A binder for this site on the AB hydrolase-1 domain-containing protein from Psathyrellaceae had to meet several kinds of chemistry at once. Strands presented aliphatic side chains, a helix carried positively charged arginines, and the loop after it offered backbone polar groups beside a proline and a phenylalanine. Burying nonpolar surface is favorable, but burying a charge or a peptide group is costly unless a partner replaces the displaced water.

Target sequence: MFRYYWRKYRLYPVQNRISTPIRTLVSSSLFVRIPPSSAPREAPTPLVFVTASEWDQSSTTEMATLSSMLAEKGFTSLQVDLTAHPDAKHRTPSDKIQAFSEELRSVVRLSGSPFPPVIVARSASCLISQQYIESYPAKAMALISPPNTNADLERTKLGEPFDEFTYEPKFPIAVIDTKERVTELKAKNRLCKDPSSSVDIITVSKTEGQPLLNALELWLDDMGI

Starting binder, a nanobody (VHH): QVQLVESGGGSVQPGGSLRLSCVVSGYPVSDLYHGWFRQVPGKGLEWVSGISGILGLRYYADSVKGRFTISQDNAKNTVYLQMNSLKPEDTAMYYCAANKDGDGYLDEYDYWGKGTQVTVSS

This is the structural model for those sequences.
Amino acid sequence: MFRYYWRKYRLYPVQNRISTPIRTLVSSSLFVRIPPSSAPREAPTPLVFVTASEWDQSSTTEMATLSSMLAEKGFTSLQVDLTAHPDAKHRTPSDKIQAFSEELRSVVRLSGSPFPPVIVARSASCLISQQYIESYPAKAMALISPPNTNADLERTKLGEPFDEFTYEPKFPIAVIDTKERVTELKAKNRLCKDPSSSVDIITVSKTEGQPLLNALELWLDDMGI
Amino acid sequence: QVQLVESGGGSVQPGGSLRLSCVVSGYPVSDLYHGWFRQVPGKGLEWVSGISGILGLRYYADSVKGRFTISQDNAKNTVYLQMNSLKPEDTAMYYCAANKDGDGYLDEYDYWGKGTQVTVSS
Repeated sequence: MFRYYWRKYRLYPVQNRISTPIRTLVSSSLFVRIPPSSAPREAPTPLVFVTASEWDQSSTTEMATLSSMLAEKGFTSLQVDLTAHPDAKHRTPSDKIQAFSEELRSVVRLSGSPFPPVIVARSASCLISQQYIESYPAKAMALISPPNTNADLERTKLGEPFDEFTYEPKFPIAVIDTKERVTELKAKNRLCKDPSSSVDIITVSKTEGQPLLNALELWLDDMGI
Repeated sequence: QVQLVESGGGSVQPGGSLRLSCVVSGYPVSDLYHGWFRQVPGKGLEWVSGISGILGLRYYADSVKGRFTISQDNAKNTVYLQMNSLKPEDTAMYYCAANKDGDGYLDEYDYWGKGTQVTVSS
């Protein structure tokens, strides 16, 4: 039962409280940020910020800051740091990523939202969000500095390649990276190399700080979220 | 077993207000996902509002946003729907629903009340 992986934490800039988890297994953490009543927007569709620090520490870069700043701008946000079940370490890359995606599903279920989420992921955790899409809908997905391919072993950090995702990118998707990385992604990445694709390829001067926040906020506004 | 009982419906003129109550028995409201749905005779159910009792997150359909407020009182084990600035198109049978295992999607609610009628007319 995937709920056995739950562990609750609460952080305090815009905060919500989660009751102590039921579990003998400690796996993932969740921070919920509810916009203040003075926020300029009423955007209750949750933004889900996906990290997996034990797998890839770089997946956490700026994600707490983005979650907090966007909550102040009116976006309900769920910041999650996923930990897969320990037995997943004995499995193929596909099994590991599937276990992470099911943990992400558990987080989405706790939100109680009647709408598919907006998923924001970074680095190797972009594989988790894409695996989620293989089985579950999202309103939109933003991928910050994703691996070039599922064979990009340096960035996937899985030790071996696995098959490319098969979901059809017929919903709002953004890929956000620096100019140099966008060149690589356009040459190699499944989502970026098709010029007829509706995927938004967003070049930023830096995948941190204000450039990243501005790009993500603008993209969210353009979709009317 | 979970049971839901709605009350607070009635007739009101346009621009008026009503507060619906949904008393829950058999399970703590803080552990459930609750929704309010409405149905005009001969039409399908329309989702109106939802609350995650676990995370305390609140959701509204665009047609009611800014006018309706969902809340819960854990001490009374009750979910509320405060309906302000009512319009004739809000006329419907209103149902309280609950789910302990789903995503909040419309077809994931396991427990339903019998409904309470809301009529908005001049």

All structures and outcomes here were computed rather than measured, each effect reflecting how favorable a predicted interface appeared. Residues are numbered sequentially along each chain, not by an antibody scheme.

In the starting model, the binder's CDR2 laid Ile54, Leu55 and Leu57 on a patch including target Leu30, Val32, Ile34 and Leu110. Binder Tyr33, Ser52 and Tyr59 hydrogen-bonded to the target backbone between Arg109 and Ser111. Framework Trp47 and CDR3 Tyr105 covered target Pro114 and Phe115, while CDR3 Asp101 and Asp103 engaged the helix arginines. This design was the first baseline, and swaps were carried forward only when they improved on the baseline of the moment.

It was p.Tyr59Ser/p.Gly102Asp that trial 1 tested: predicted binding worsened greatly. In CDR2, Tyr59 had hydrogen-bonded to the backbone of target Ser111 and lain along Gly112 to Pro114, whereas CDR3 Gly102 had only grazed target Arg109. No reliable arrangement emerged for the variant. Serine keeps a hydroxyl but lacks tyrosine's reach and flat surface, a plausible cause, although the aspartate may have contributed.

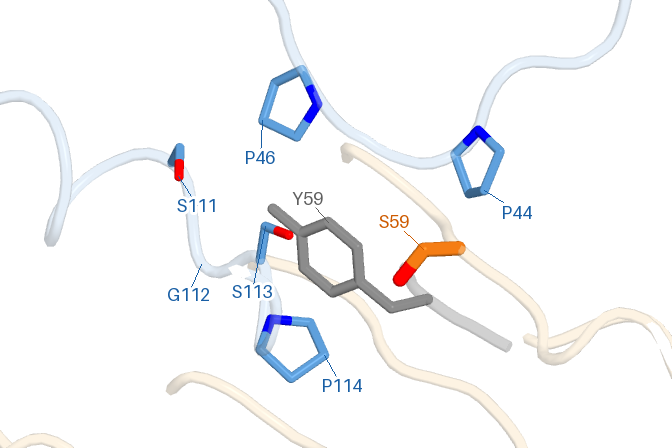
The site of p.Tyr59Ser, with the old side chain gray, the new one orange and target residues, including Ser111 and Pro114, blue. The close-ups each come from a single predicted structure, whose polar contacts are dashed; the text follows the consensus of the predictions, so the two can differ.

In trial 2, the complex bearing p.Leu57Trp/p.Tyr59Asn was predicted to be far looser than the baseline. CDR2 Leu57 had fitted against target Ile34, Thr76 and Ser111, and the altered binder could not be placed with confidence. Tryptophan may have crowded that space, or asparagine may have failed to replace the ring at position 59.

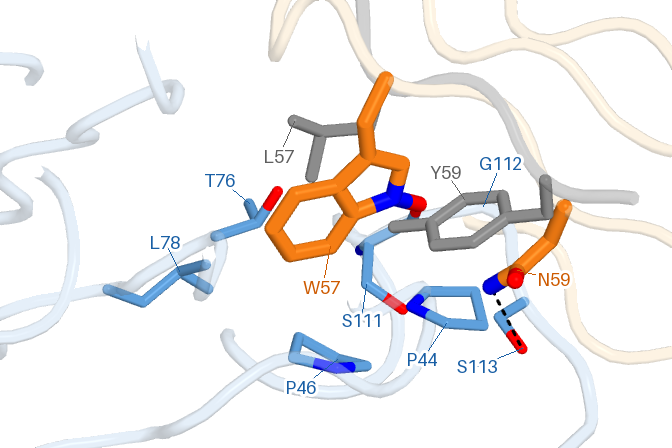
The swaps p.Leu57Trp/p.Tyr59Asn, with target Pro46, Thr76, Leu78 and Ser111.

With p.Tyr33Ser/p.Tyr105Trp, in trial 3, the modelled complex stayed about as strong as before. The binder shifted, and Ser33 in CDR1 lost the tyrosine's hydrogen bonds to the backbone of target Arg109 and Leu110. Binder Trp105 kept target Pro116 but gave up Pro114 and Phe115. Neither tyrosine therefore seemed indispensable, though the swaps were not retained.

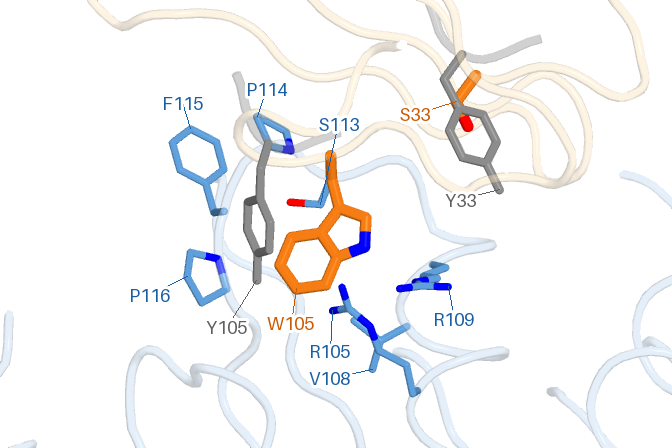
The swaps p.Tyr33Ser/p.Tyr105Trp, with target Arg109, Pro114, Phe115 and Pro116.

Trial 4 concerned p.Asp101Glu/p.Asp103Leu: predicted binding improved. In CDR3, Asp101 had made a backbone hydrogen bond to target Arg109, and Asp103 a salt bridge with target Arg105. After the binder resettled, its Glu101 had no lasting contact, but its Leu103 bonded to target Arg109, main chain to main chain. Binder Asp107 now formed salt bridges with both arginines, suggesting that the gain came from a rearranged loop more than from leucine's hydrophobicity. Both swaps entered the baseline.

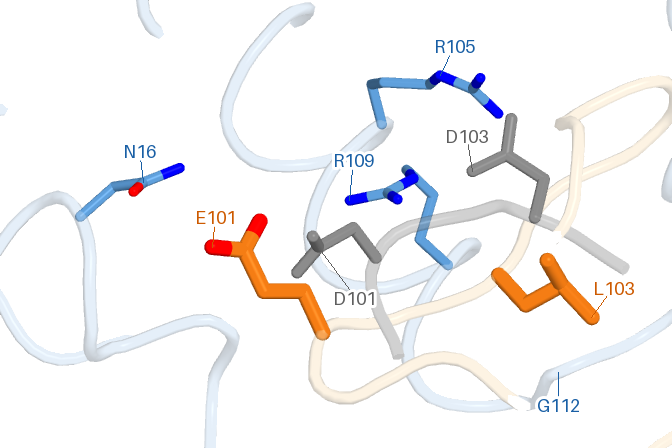
The swaps p.Asp101Glu/p.Asp103Leu, with target Arg105, Arg109 and Gly112.

The binder bearing p.Tyr33Lys/p.Tyr105Met, in trial 5, was expected to form a looser complex than the baseline. Its Lys33 still met target Gly112 but lost the bond to Leu110, and its Met105 left the target surface formed by Pro114, Phe115, Pro116 and Pro137. As the binder moved, its residues 102 and 103 lost their backbone bonds to target Arg109, and its Asp107 parted from target Arg105. New contacts elsewhere apparently did not compensate.

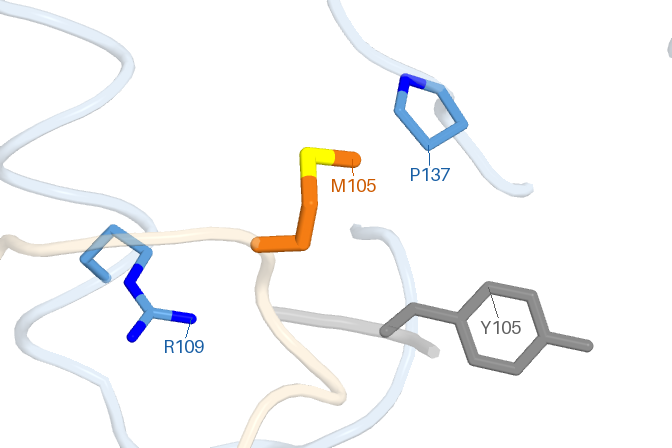
The swap p.Tyr105Met near target Arg109 and Pro137, with the old binder overlaid on the new pose.

Owing to p.Leu55Gln/p.Tyr105Arg, the computed complex in trial 6 weakened greatly. CDR2 Leu55 had nestled against target Leu30, Val32 and Leu110, and the variant gave no dependable structure. A polar amide would suit that oily patch poorly, and an added arginine might be repelled by those of the target, but the two effects could not be separated.

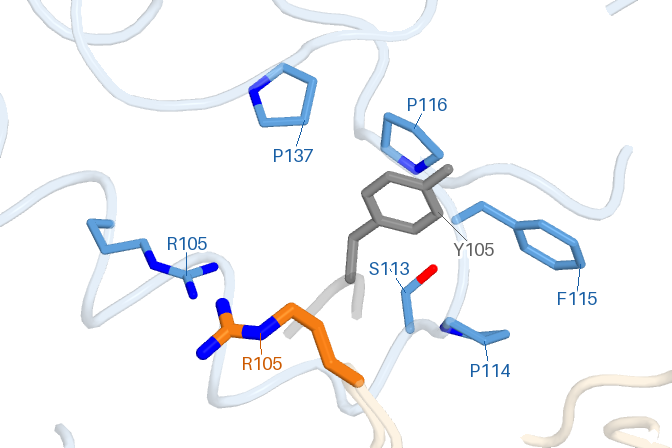
The swap p.Tyr105Arg near target Arg105, Pro114 and Phe115, with the variant overlaid on the earlier pose.

It was p.Gly102Tyr/p.Leu103Asp that trial 7 examined: predicted binding worsened. Both CDR3 positions lost their backbone bonds to target Arg109, although the new tyrosine leaned on that residue. The restored Asp103 merely brushed target Arg7 and did not recover its original salt bridge. Glycine may have allowed a loop conformation that a larger residue could not adopt.

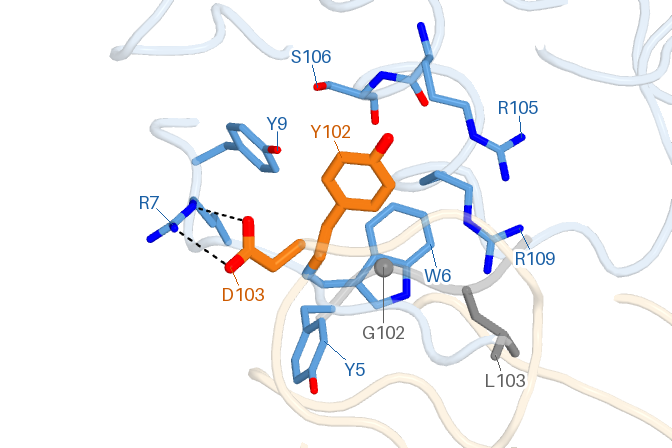
The swaps p.Gly102Tyr/p.Leu103Asp near target Arg7, Arg105 and Arg109, with the old binder overlaid on the new pose.

In trial 8, the complex carrying p.Leu103Ser/p.Tyr105Glu was predicted to differ little from the baseline, which was kept. Binder Ser103 rested on target Arg109 without the backbone bond, and binder Glu105 retained only a glancing contact with target Pro114. The binder's Asp107 lost both salt bridges, but its Glu108 paired with target Arg109 and its Gly104 bonded to the backbone of target Gly112. CDR3 seemed able to trade one set of contacts for another.

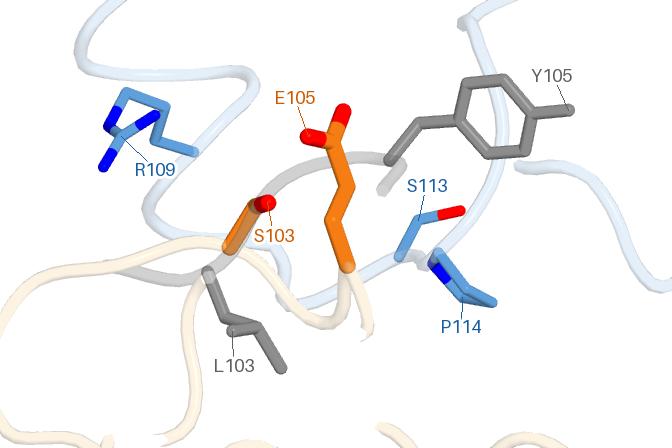
The swaps p.Leu103Ser/p.Tyr105Glu near target Arg109, Ser113 and Pro114, with the old binder overlaid on the new pose.

With p.Leu57Ser/p.Tyr105Asp, the modelled complex in trial 9 weakened sharply. Binder Leu57 had covered target Val32, Ile34 and Ser111, and the variant's position was uncertain. Because an acid at binder position 105 had just been tolerated, the lost leucine was the likelier cause, although aspartate is shorter than glutamate and need not behave alike.

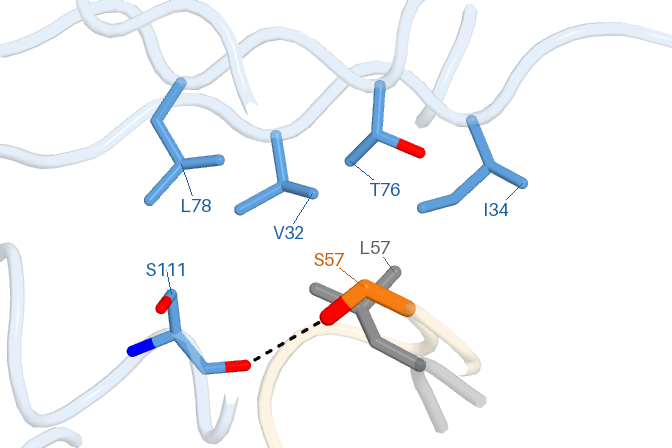
The swap p.Leu57Ser, with target Val32, Ile34 and Ser111.

Trial 10 tested p.Leu55Tyr/p.Tyr59Gly: predicted binding fell steeply. In the baseline, binder Tyr59 spanned target Pro46 and Ser111 to Phe115, packing that glycine could not supply. A tyrosine at position 55 may also have been too bulky for the leucine's aliphatic patch. No trustworthy structure was available to distinguish these explanations.

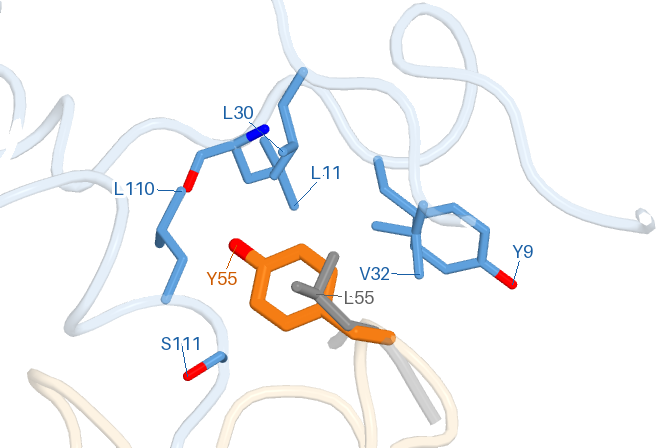
The swap p.Leu55Tyr near target Leu30, Val32 and Leu110, with the variant overlaid on the earlier pose.

The complex bearing p.Ser52Tyr/p.Leu55Tyr, in trial 11, was expected to be much looser than the baseline. The small Ser52 of CDR2 had hydrogen-bonded to the backbone of target Leu110, a residue that binder Leu55 also touched. The variant found no well-defined placement despite retaining Tyr59, perhaps because two new rings overfilled this close approach.

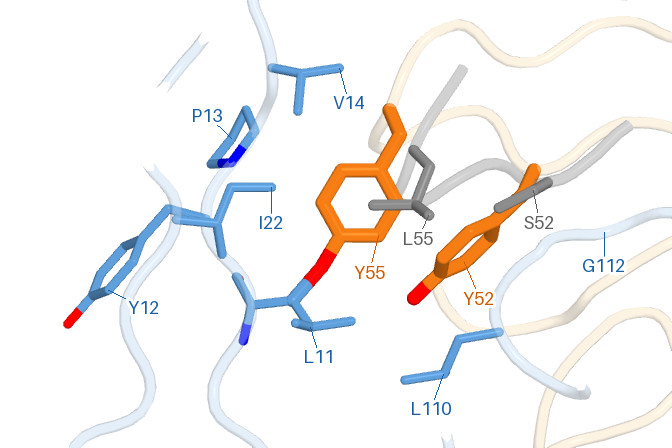
The swaps p.Ser52Tyr/p.Leu55Tyr, with target Leu11, Leu110 and Gly112.

Owing to p.Leu55Ile/p.Tyr59Ala, the computed complex in trial 12 weakened greatly. Its geometry was again unresolved. Isoleucine preserved the nonpolar character facing target Leu30 and Val32, whereas alanine removed both the ring and the hydroxyl that had engaged target Ser111. This pointed toward position 59, though isoleucine's different branching could also have mattered.

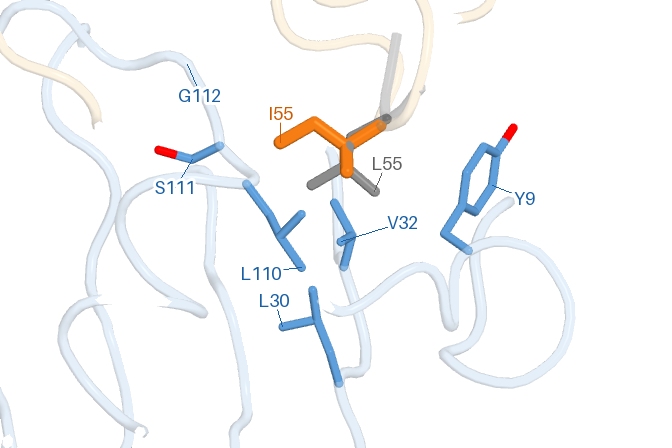
The swap p.Leu55Ile near target Leu30, Val32 and Leu110, with the variant overlaid on the earlier pose.

It was p.Tyr33Met/p.Leu103Ser that trial 13 introduced: predicted binding improved. Binder Met33 kept only the contact with target Gly112, and binder Ser103 gave up the backbone bond to target Arg109, so the local contacts did not explain the gain. Repositioning may have done so, since binder Ile54 regained target Leu110 and binder Glu108 formed a salt bridge with target Arg109. Both swaps joined the baseline.

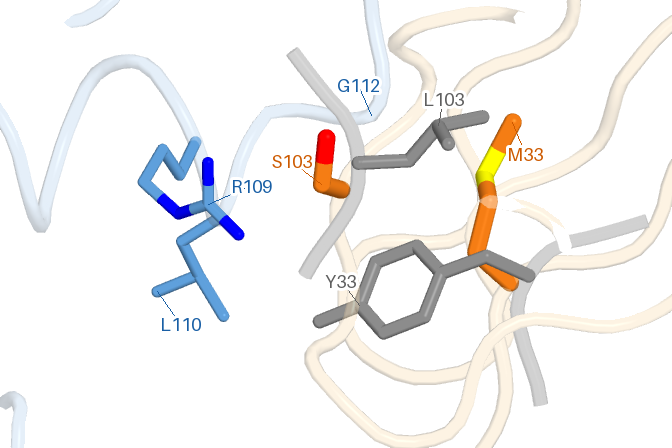
The swaps p.Tyr33Met/p.Leu103Ser, with target Arg109, Leu110 and Gly112.

In trial 14, the complex carrying p.Tyr105His/p.Leu106Asn was predicted to be far looser than this baseline. Binder Tyr105 had by then come to lie against target Arg105 and hydrogen-bond to it, while binder Leu106 covered target Pro114. In the shifted variant, His105 had no persistent partner and Asn106 scarcely reached target Lys8. CDR3 had probably lost two supports at once.

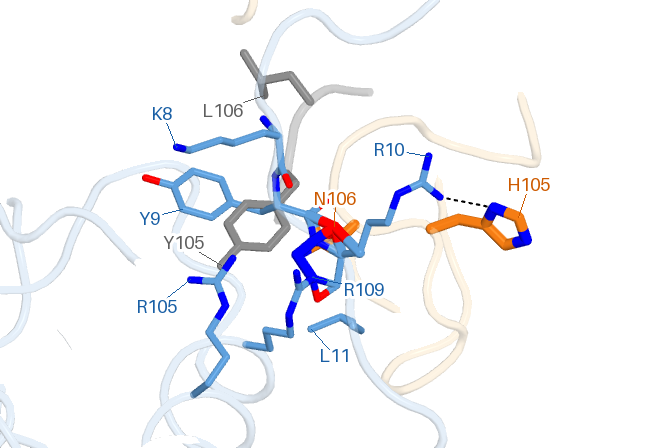
The swaps p.Tyr105His/p.Leu106Asn near target Lys8, Arg105 and Arg109, with the old binder overlaid on the new pose.

With p.Tyr27Arg/p.Glu101Asp, the modelled complex in trial 15 weakened. CDR1 Tyr27 had rested against target Arg17, a contact that the like-charged arginine did not maintain. Binder Asp101 gained a salt bridge with target Arg109, which the glutamate had hardly touched. An added ion pair thus did not guarantee a better design.

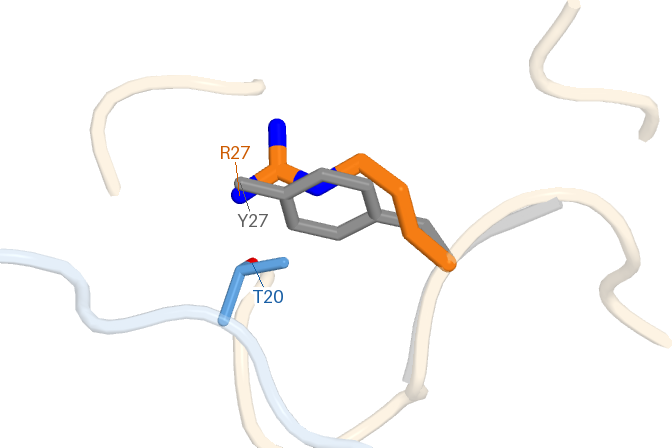
The swap p.Tyr27Arg near target Thr20, with the old binder overlaid on the new pose.

Trial 16 concerned p.Pro28Thr/p.Ser52Asn: predicted binding improved. CDR1 position 28 had no stable target contact before or after. Binder Ser52 had lost its hydrogen bond in trial 13, and the longer Asn52 now bonded to the backbone of both target Leu110 and Ser111. Binder Ile54 and Leu55 left target Leu110, gaining respectively a backbone hydrogen bond to target Tyr4 and packing against target Leu11. The amide was the likelier contributor, although replacing proline could have acted indirectly. Both swaps were kept.

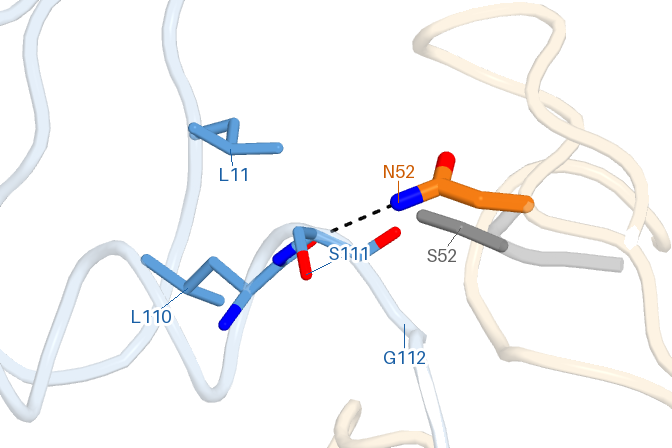
The swap p.Ser52Asn, with target Leu11, Leu110, Ser111 and Gly112.

The best design thus carried p.Pro28Thr/p.Tyr33Met/p.Ser52Asn/p.Asp101Glu/p.Asp103Ser. It was predicted to bind far better than the start, with moderate confidence in the modelled interface.

Final sequence: QVQLVESGGGSVQPGGSLRLSCVVSGYTVSDLMHGWFRQVPGKGLEWVSGINGILGLRYYADSVKGRFTISQDNAKNTVYLQMNSLKPEDTAMYYCAANKEGSGYLDEYDYWGKGTQVTVSS

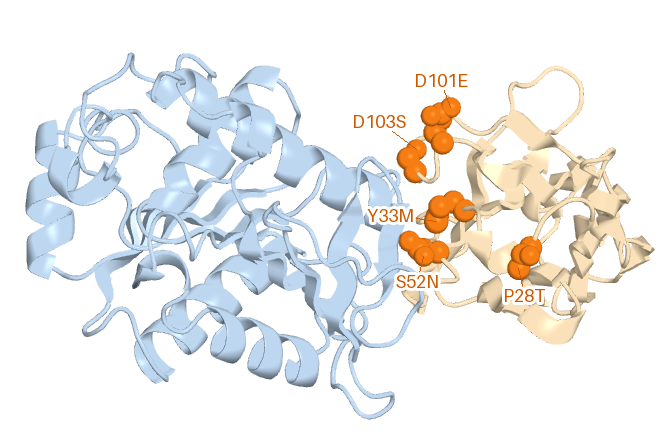
The whole final complex, with the target pale blue, the binder pale orange and side chains that differ from the start as orange spheres.

Against this target, the predictions favored a binder anchored through CDR2. Its preferred features were leucines at positions 55 and 57 for the nonpolar patch, a compact hydrogen-bonding residue such as asparagine at 52 for the backbone at the helix end, and tyrosine at 59, which shared the following loop with framework Trp47. Methionine sufficed at position 33. CDR3 was more adaptable, and did best with Tyr105 against target Arg105, Leu106 against target Pro114, and an acid, Glu108, paired with target Arg109. Because swaps came in pairs, individual blame remained uncertain, but the predictions argued against removing the ring at 59, placing polar or bulky aromatic residues at 55 or 57, enlarging the binder's Gly102, and exchanging its Tyr105 and Leu106 together for polar residues that pack less well.